# Mutating a minibinder against phloem protein 2

The target is phloem protein 2 from Papaveroideae.

Target sequence: MAIRTAHQRGRPQLAANYREETNSTTGAKTLILYPDALNVIWGGASSNNRYWKRTAIPGSQIAALELVGVYWLEVSGRLELSSFFTAGKKYKLYFVIQMKQQNSSGWDNYDIWFNIRIAGQKSQRQSMKFNTLAPNVWHNVPGNGLEFTVPQETSSAALTFAMYDIECEDLKKGLLIREVRIEEV

Starting binder sequence: MSKSYDDYSFLMDVFDVVHDEFSEQGIVDLPEIVAEFRRRVKGSGVPETSIDRFVRLYRLQEALQ

The two are predicted to dock like this:
Amino acid sequence: MAIRTAHQRGRPQLAANYREETNSTTGAKTLILYPDALNVIWGGASSNNRYWKRTAIPGSQIAALELVGVYWLEVSGRLELSSFFTAGKKYKLYFVIQMKQQNSSGWDNYDIWFNIRIAGQKSQRQSMKFNTLAPNVWHNVPGNGLEFTVPQETSSAALTFAMYDIECEDLKKGLLIREVRIEEV
Amino acid sequence: MSKSYDDYSFLMDVFDVVHDEFSEQGIVDLPEIVAEFRRRVKGSGVPETSIDRFVRLYRLQEALQ
Repeated sequence: MAIRTAHQRGRPQLAANYREETNSTTGAKTLILYPDALNVIWGGASSNNRYWKRTAIPGSQIAALELVGVYWLEVSGRLELSSFFTAGKKYKLYFVIQMKQQNSSGWDNYDIWFNIRIAGQKSQRQSMKFNTLAPNVWHNVPGNGLEFTVPQETSSAALTFAMYDIECEDLKKGLLIREVRIEEV
Repeated sequence: MSKSYDDYSFLMDVFDVVHDEFSEQGIVDLPEIVAEFRRRVKGSGVPETSIDRFVRLYRLQEALQ
């Protein structure tokens, strides 16, 4: 019998796992990425839900991604700029997450980091401790979001972003990820 | 991104390749996989302390039930 490892990155399926919203009053656009559009370390199919699992959200057809347990937390994404964004416009990116009241641990000692990068621009980072978040409610993280401005020349450039804690030796449990939102500012 | 984040992403990518190669040969022995991984990342410019931490975190993760 072979024991499968789940160290490998998942294979995100962007085309089937996003939607766009338009604010009816302002015309502002929001891109919404569901968990299957994200690259989740230890989230590959071979893990057999050992580290991450899907958890139903009441009233939604799209499940949240629930952290069963990892030492290496990393959730990232990559988006072609010309496919999703308007040149010259400013956007704000954030994760929509929840911390479970029960079976949530490992969040006290280390900050969770967020970054974004567009090639040719200075990358931006923010951090926060997740133990400051009220449990069992959805939160936008990081609090003010990660802002970026799309360059006028977007030919083959991409946005990359990540939420991570990769140097921490504490076992992390009980995070739910609903979606990533990227809003026109 | 920080230099540290990029270093760990590189290490994970190399480790995935090594692990897949050994798995295709039916080898699941973590010490053998780690030994080959270390050979491949030697001289890459990633600090040895980062390589050691990566291996330790991987072993901790693999020990989960």

All structures and binding effects described here are inferred by computation, and none has been measured.

## Q to E at position 65

What does an acidic residue do at the binder's C-terminus?

Predicted affinity is about the same, and the starting design stays. In this terminal loop, both Q and E only graze the target's R50, so the new charge forms no salt bridge.

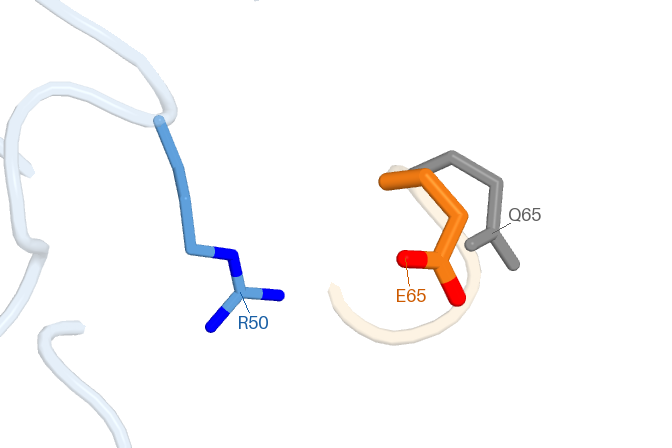
Q to E at position 65, with the old side chain in gray, the new one in orange and the target's R50 in blue. Only one of the repeated predictions is pictured each time, with dashes for its possible hydrogen bonds; only those that persist from model to model count as bonds in the text.

## F to I at position 54

How does a branched side chain compare with an aromatic ring in helix 3?

The design is a poorer predicted binder, so F54 stays. I54 still rests against the target's W72, but binder S9 loses its hydrogen bond to target R9, and binder D16 its packing on target Q8. The broad ring may help seat the helices.

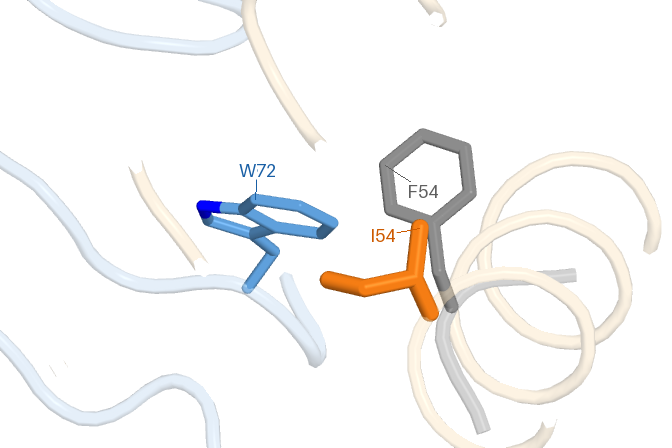
F to I at position 54, beside the target's W72.

## E to F at position 62

What follows when a charge in helix 3 gives way to a ring?

The design performs about equally in silico and is not kept. Packing shifts from the target's T5 to its I3. Helix 1 gains contacts with target H7 and Q8, while binder H19 and Y58 let go of H7, changes that may cancel out.

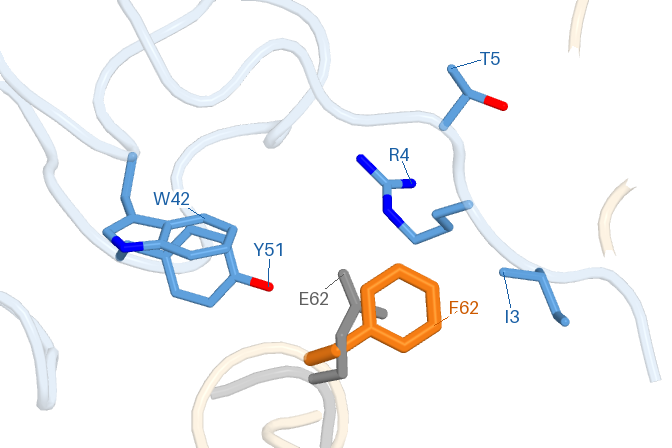
E to F at position 62, with the target's I3, T5 and W42.

## M to L at position 1

Does it matter which of these nonpolar residues begins the chain?

Predicted affinity hardly moves, and M1 remains. L1 reproduces the packing against the target's N115 and R117 and the backbone hydrogen bond to its S123, as might be expected from a side chain of similar size.

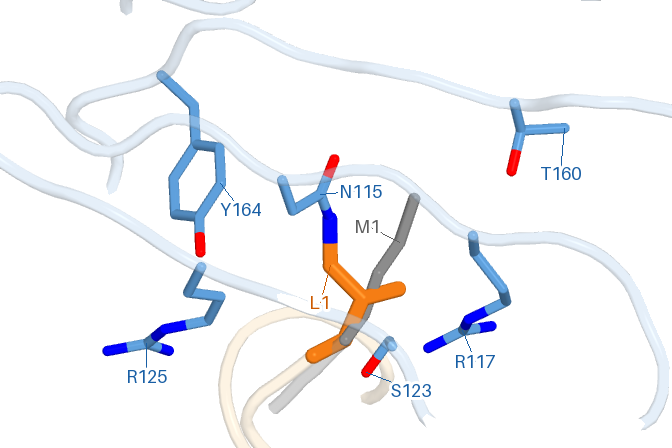
M to L at position 1, with the target's N115, R117 and S123.

## H to F at position 19

What is the effect of a less polar ring in helix 1?

The result is a comparable predicted binder, so H19 is retained. F19 keeps the contact with target H7 and also reaches T5. Binder D16 and D20 gain salt bridges while binder S9 loses a hydrogen bond, with no net benefit.

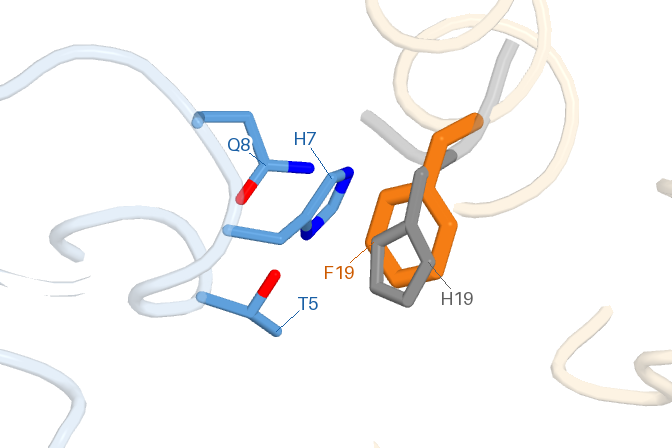
H to F at position 19, with the target's T5, H7 and Q8.

## D to Q at position 20

How does a longer, neutral side chain fare here?

Predicted affinity stays level, and the mutation is set aside. Binder D20 hydrogen-bonds to the target's Q8, whereas Q20 bonds to its H7. Binder H19 and Y58 lose their own hold on H7, suggesting that this target loop accepts several arrangements.

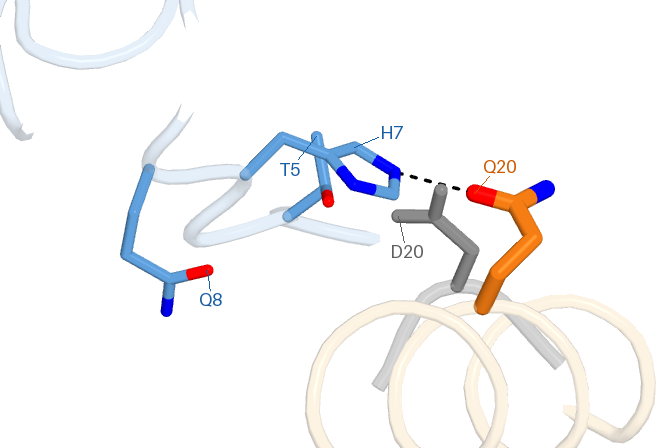
D to Q at position 20, with the target's T5, H7 and Q8.

## M to F at position 1, Y to V at position 5, L to P at position 64

What happens when both ends of the binder change together?

This design underperforms in silico and is dropped. F1 has no stable partner, whereas M1 lies against target N115 and R117. V5 keeps target Y164 but gives up E74 and I166. P64 abandons the target's Y51, Y71 and L171, and proline also tends to disturb helices. Any of these mutations could be responsible.

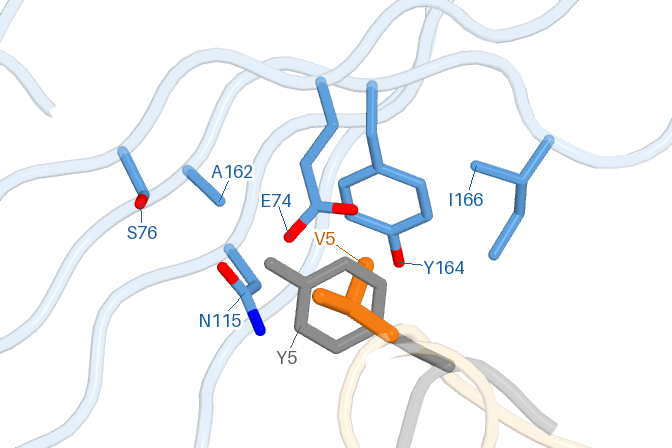
Y to V at position 5, with the target's E74, Y164 and I166.

## Y to M at position 5

What does a flexible, nonpolar side chain do here on its own?

Predicted affinity falls, so Y5 stays. M5 covers the target's E74, Y164 and I166 and adds A162, but lacks tyrosine's hydrogen bond to E74. Binder Y8 and D16 also lose some packing. Hydrophobic contact alone seems insufficient, although the mutation does not separate the value of the ring from that of its hydroxyl.

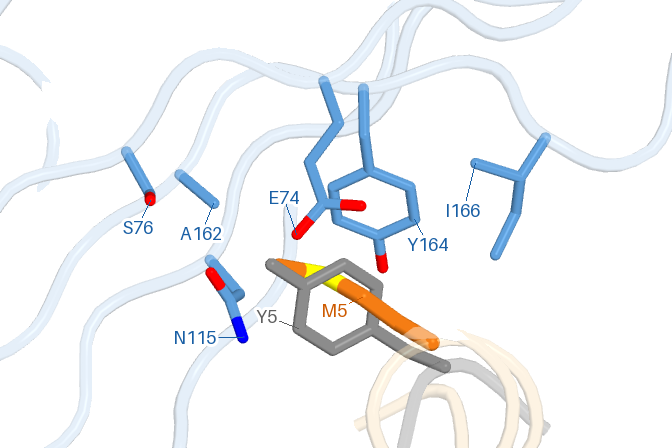
Y to M at position 5, with the target's E74, A162, Y164 and I166.

## Y to T at position 58

How does helix 3 respond to a much smaller residue?

The design is a better predicted binder and becomes the best design so far. Y58 lies against target H7 and W42 and hydrogen-bonds to H7, while T58 merely brushes H7, so the local contacts do not explain the gain. Elsewhere, binder R53 gains a salt bridge with target E167, perhaps because less bulk lets the helix settle differently.

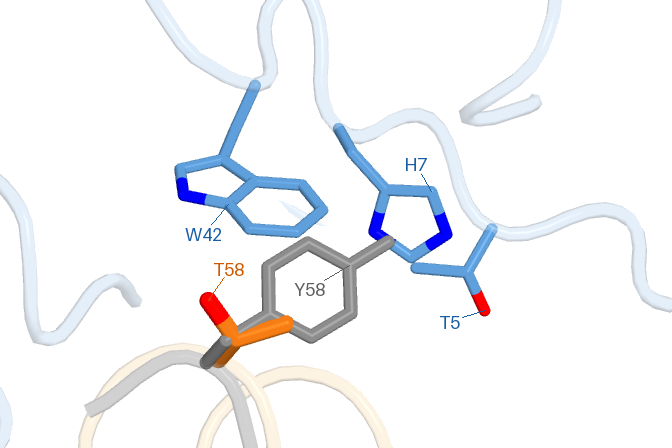
Y to T at position 58, with the target's T5, H7 and W42.

## M to I at position 12, T to F at position 58, Q to E at position 65

What comes of combining a branched residue, a ring and an acid?

Predicted affinity falls relative to the best design so far, and the set is not kept. I12 adds target R9 to the contacts M12 makes with I41 and W72, and E65 remains at the fringe of target R50. F58 leans on target W42, and binder R53 loses its salt bridge. Renewed bulk at position 58 is a plausible cause, but it is not isolated.

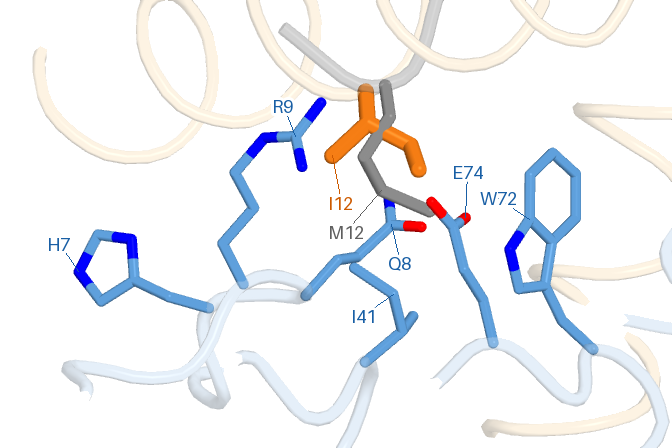
M to I at position 12, with the target's R9, I41 and W72.

## Y to W at position 5, D to T at position 6, F to L at position 15

How does this group of mutations in helix 1 fare?

The design is a far poorer predicted binder and is discarded. Beforehand, binder Y5 sits against target E74, A162, Y164 and I166, binder D6 pairs with target R117, and binder F15 touches target H7. Afterward, the binder cannot be placed reliably, so there are no new contacts to interpret. Crowding by W5 or loss of the D6 charge could contribute.

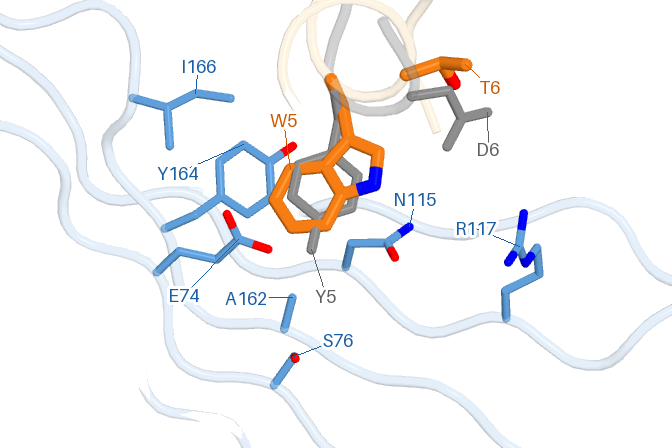
Y to W at position 5 and D to T at position 6, with the target's E74, R117, Y164 and I166.

## Q to E at position 65

What does the terminal acid do with T58 in place?

The design ties, roughly, with the best design so far in silico, and Q65 stays. Neither side chain makes more than glancing contact with the target's R50.

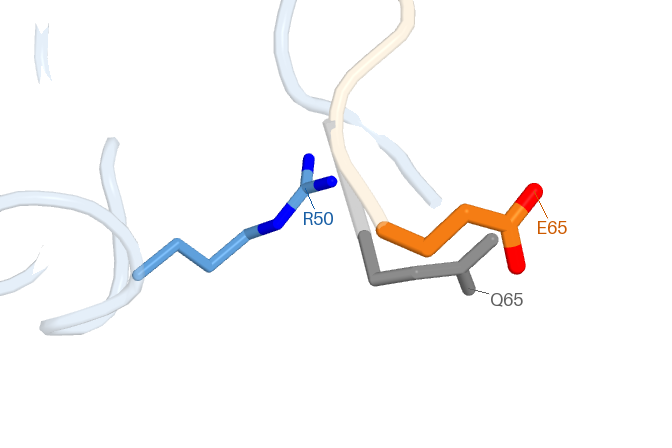
Q to E at position 65, beside the target's R50.

## E to R at position 62

What is the effect of reversing this charge?

Predicted affinity is essentially unchanged, so the mutation is not adopted. Binder E62 rests on target T5, whereas R62 only skims the target's W42 and Y51. The salt bridge from binder R53 to target E167 also disappears, which suggests that it is not decisive by itself.

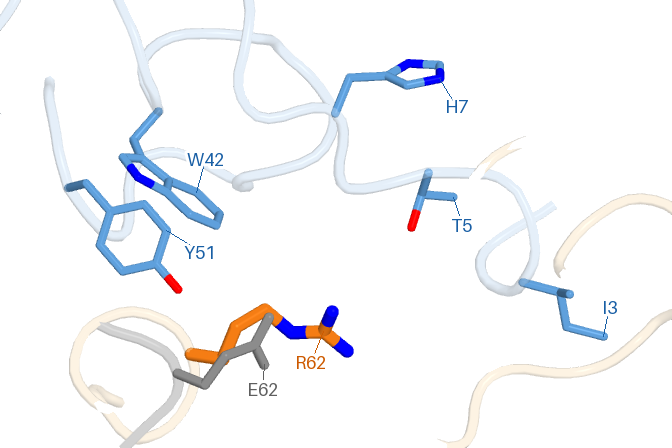
E to R at position 62, with the target's T5, W42 and Y51.

## Y to R at position 8, M to I at position 12, E to R at position 62

What happens when that reversal accompanies mutations in helix 1?

The combination outperforms the best design so far in silico, and all three mutations carry forward. Like Y8, binder R8 lies against target W72 and I166, but it leaves E167 and forms a salt bridge with E74, which binder Y5 releases. I12 adds contact with target R9. R62 keeps target T5, adds W42 and hydrogen-bonds to the backbone of R4.

Arginine plausibly suits position 8 because it can lie along a ring while pairing with an acid. However, R8 is never tried alone, so the credit belongs to the set.

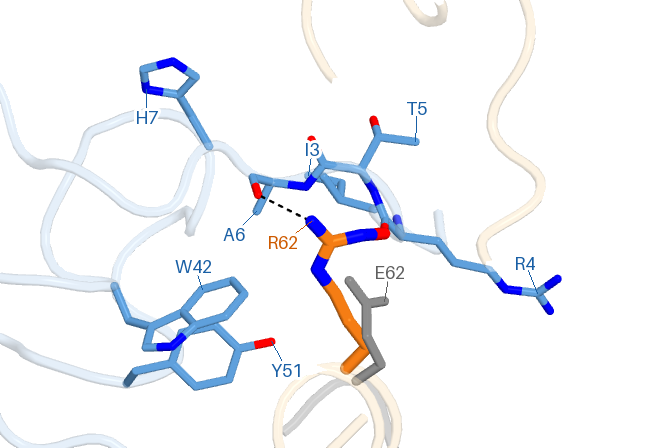
E to R at position 62, with the target's R4, T5 and W42.

## Q to E at position 65

How does the terminal acid fare alongside R8, I12, T58 and R62?

Predicted affinity rises, making this the best design so far. Where Q65 scarcely reaches the target's R50, E65 lies against it, forms a salt bridge with it and hydrogen-bonds to target Y51. The preceding mutations may have positioned the binder's end so that a previously neutral mutation becomes useful.

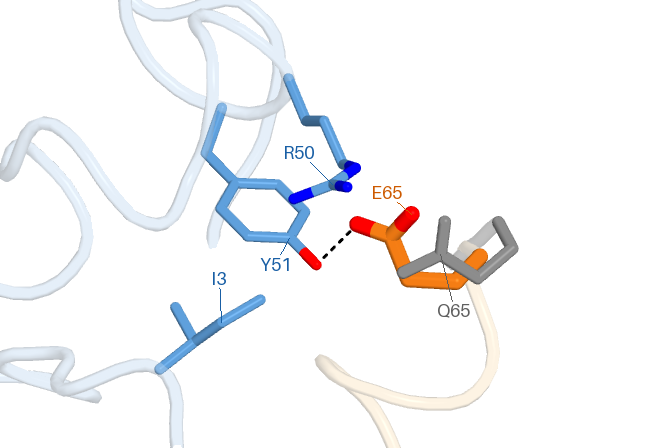
Q to E at position 65, with the target's I3, R50 and Y51.

## L to H at position 57

What does a polar ring do in place of this leucine in helix 3?

Predicted affinity falls sharply, and L57 stays. Both residues touch the target's Y71 and W72. H57 trades target E169 for I166 and E167 and adds a hydrogen bond to the backbone of C168. These contacts alone do not explain so large a loss, but partly burying a polar ring against aromatic residues may be costly.

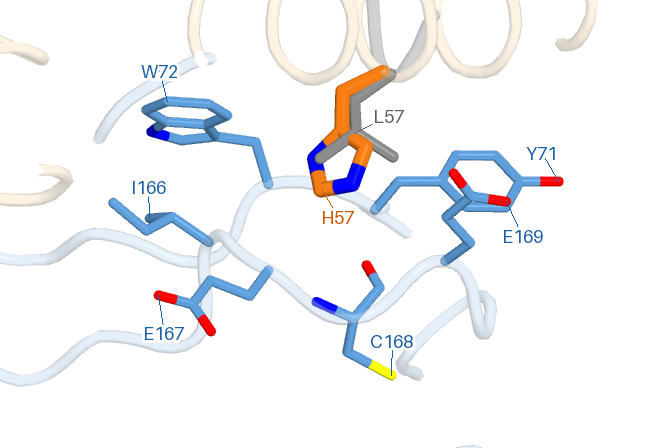
L to H at position 57, with the target's Y71, W72, C168 and E169.

## F to H at position 54

How do these two rings compare at position 54?

The H54 design underperforms by a wide margin in silico and is not kept. It still touches target W72 and replaces packing on target Q8 with a hydrogen bond, but binder L57 and Q61 lose their packing against target Y71. Since isoleucine also does worse here, the site appears to need a side chain that is both aromatic and nonpolar.

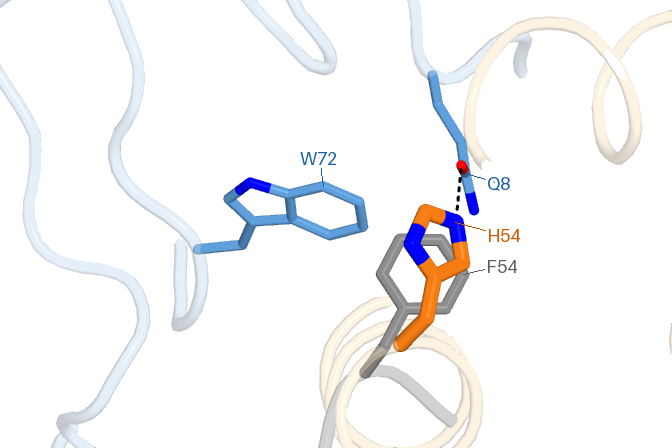
F to H at position 54, with the target's Q8 and W72.

## The final design

The best design overall carries Y to R at position 8, M to I at position 12, Y to T at position 58, E to R at position 62 and Q to E at position 65. It is a far better predicted binder than the starting design, and its interface is modelled with confidence.

Final binder sequence: MSKSYDDRSFLIDVFDVVHDEFSEQGIVDLPEIVAEFRRRVKGSGVPETSIDRFVRLTRLQRALE

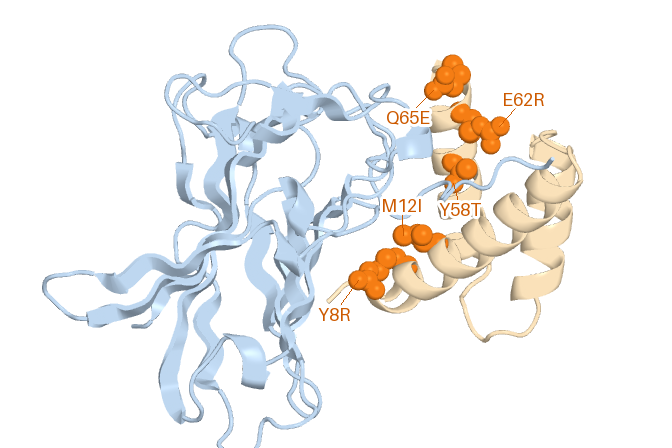
The whole final complex, with the target in pale blue, the binder in pale orange and the side chains that differ from the start as orange spheres.

## What this target wants from a binder

The predictions favor a nonpolar center around the target's Y71 and W72, with phenylalanine at binder position 54, leucine at 57 and an aliphatic residue at 12. Binder L60, Q61 and L64 extend this surface, and Q61 hydrogen-bonds to the target's backbone, though none of these is tested alone. Tyrosine is preferred at position 5, against target Y164 and I166, and the small threonine at 58.

Around that center, the favored design matches charges: binder R8 with target E74, binder D6 with target R117, binder D13 with target R9, binder R56 with target E169, and binder E65 with target R50. The last pair helps only in the design where the side chains meet. Binder positions 1, 19, 20 and 62 tolerate the single mutations tried.

The predictions argue most strongly against histidine at 54 or 57, even when it adds a hydrogen bond, and against combining W5, T6 and L15. They also disfavor giving up the ring at 5 or 54 and, probably, returning a bulky ring to 58.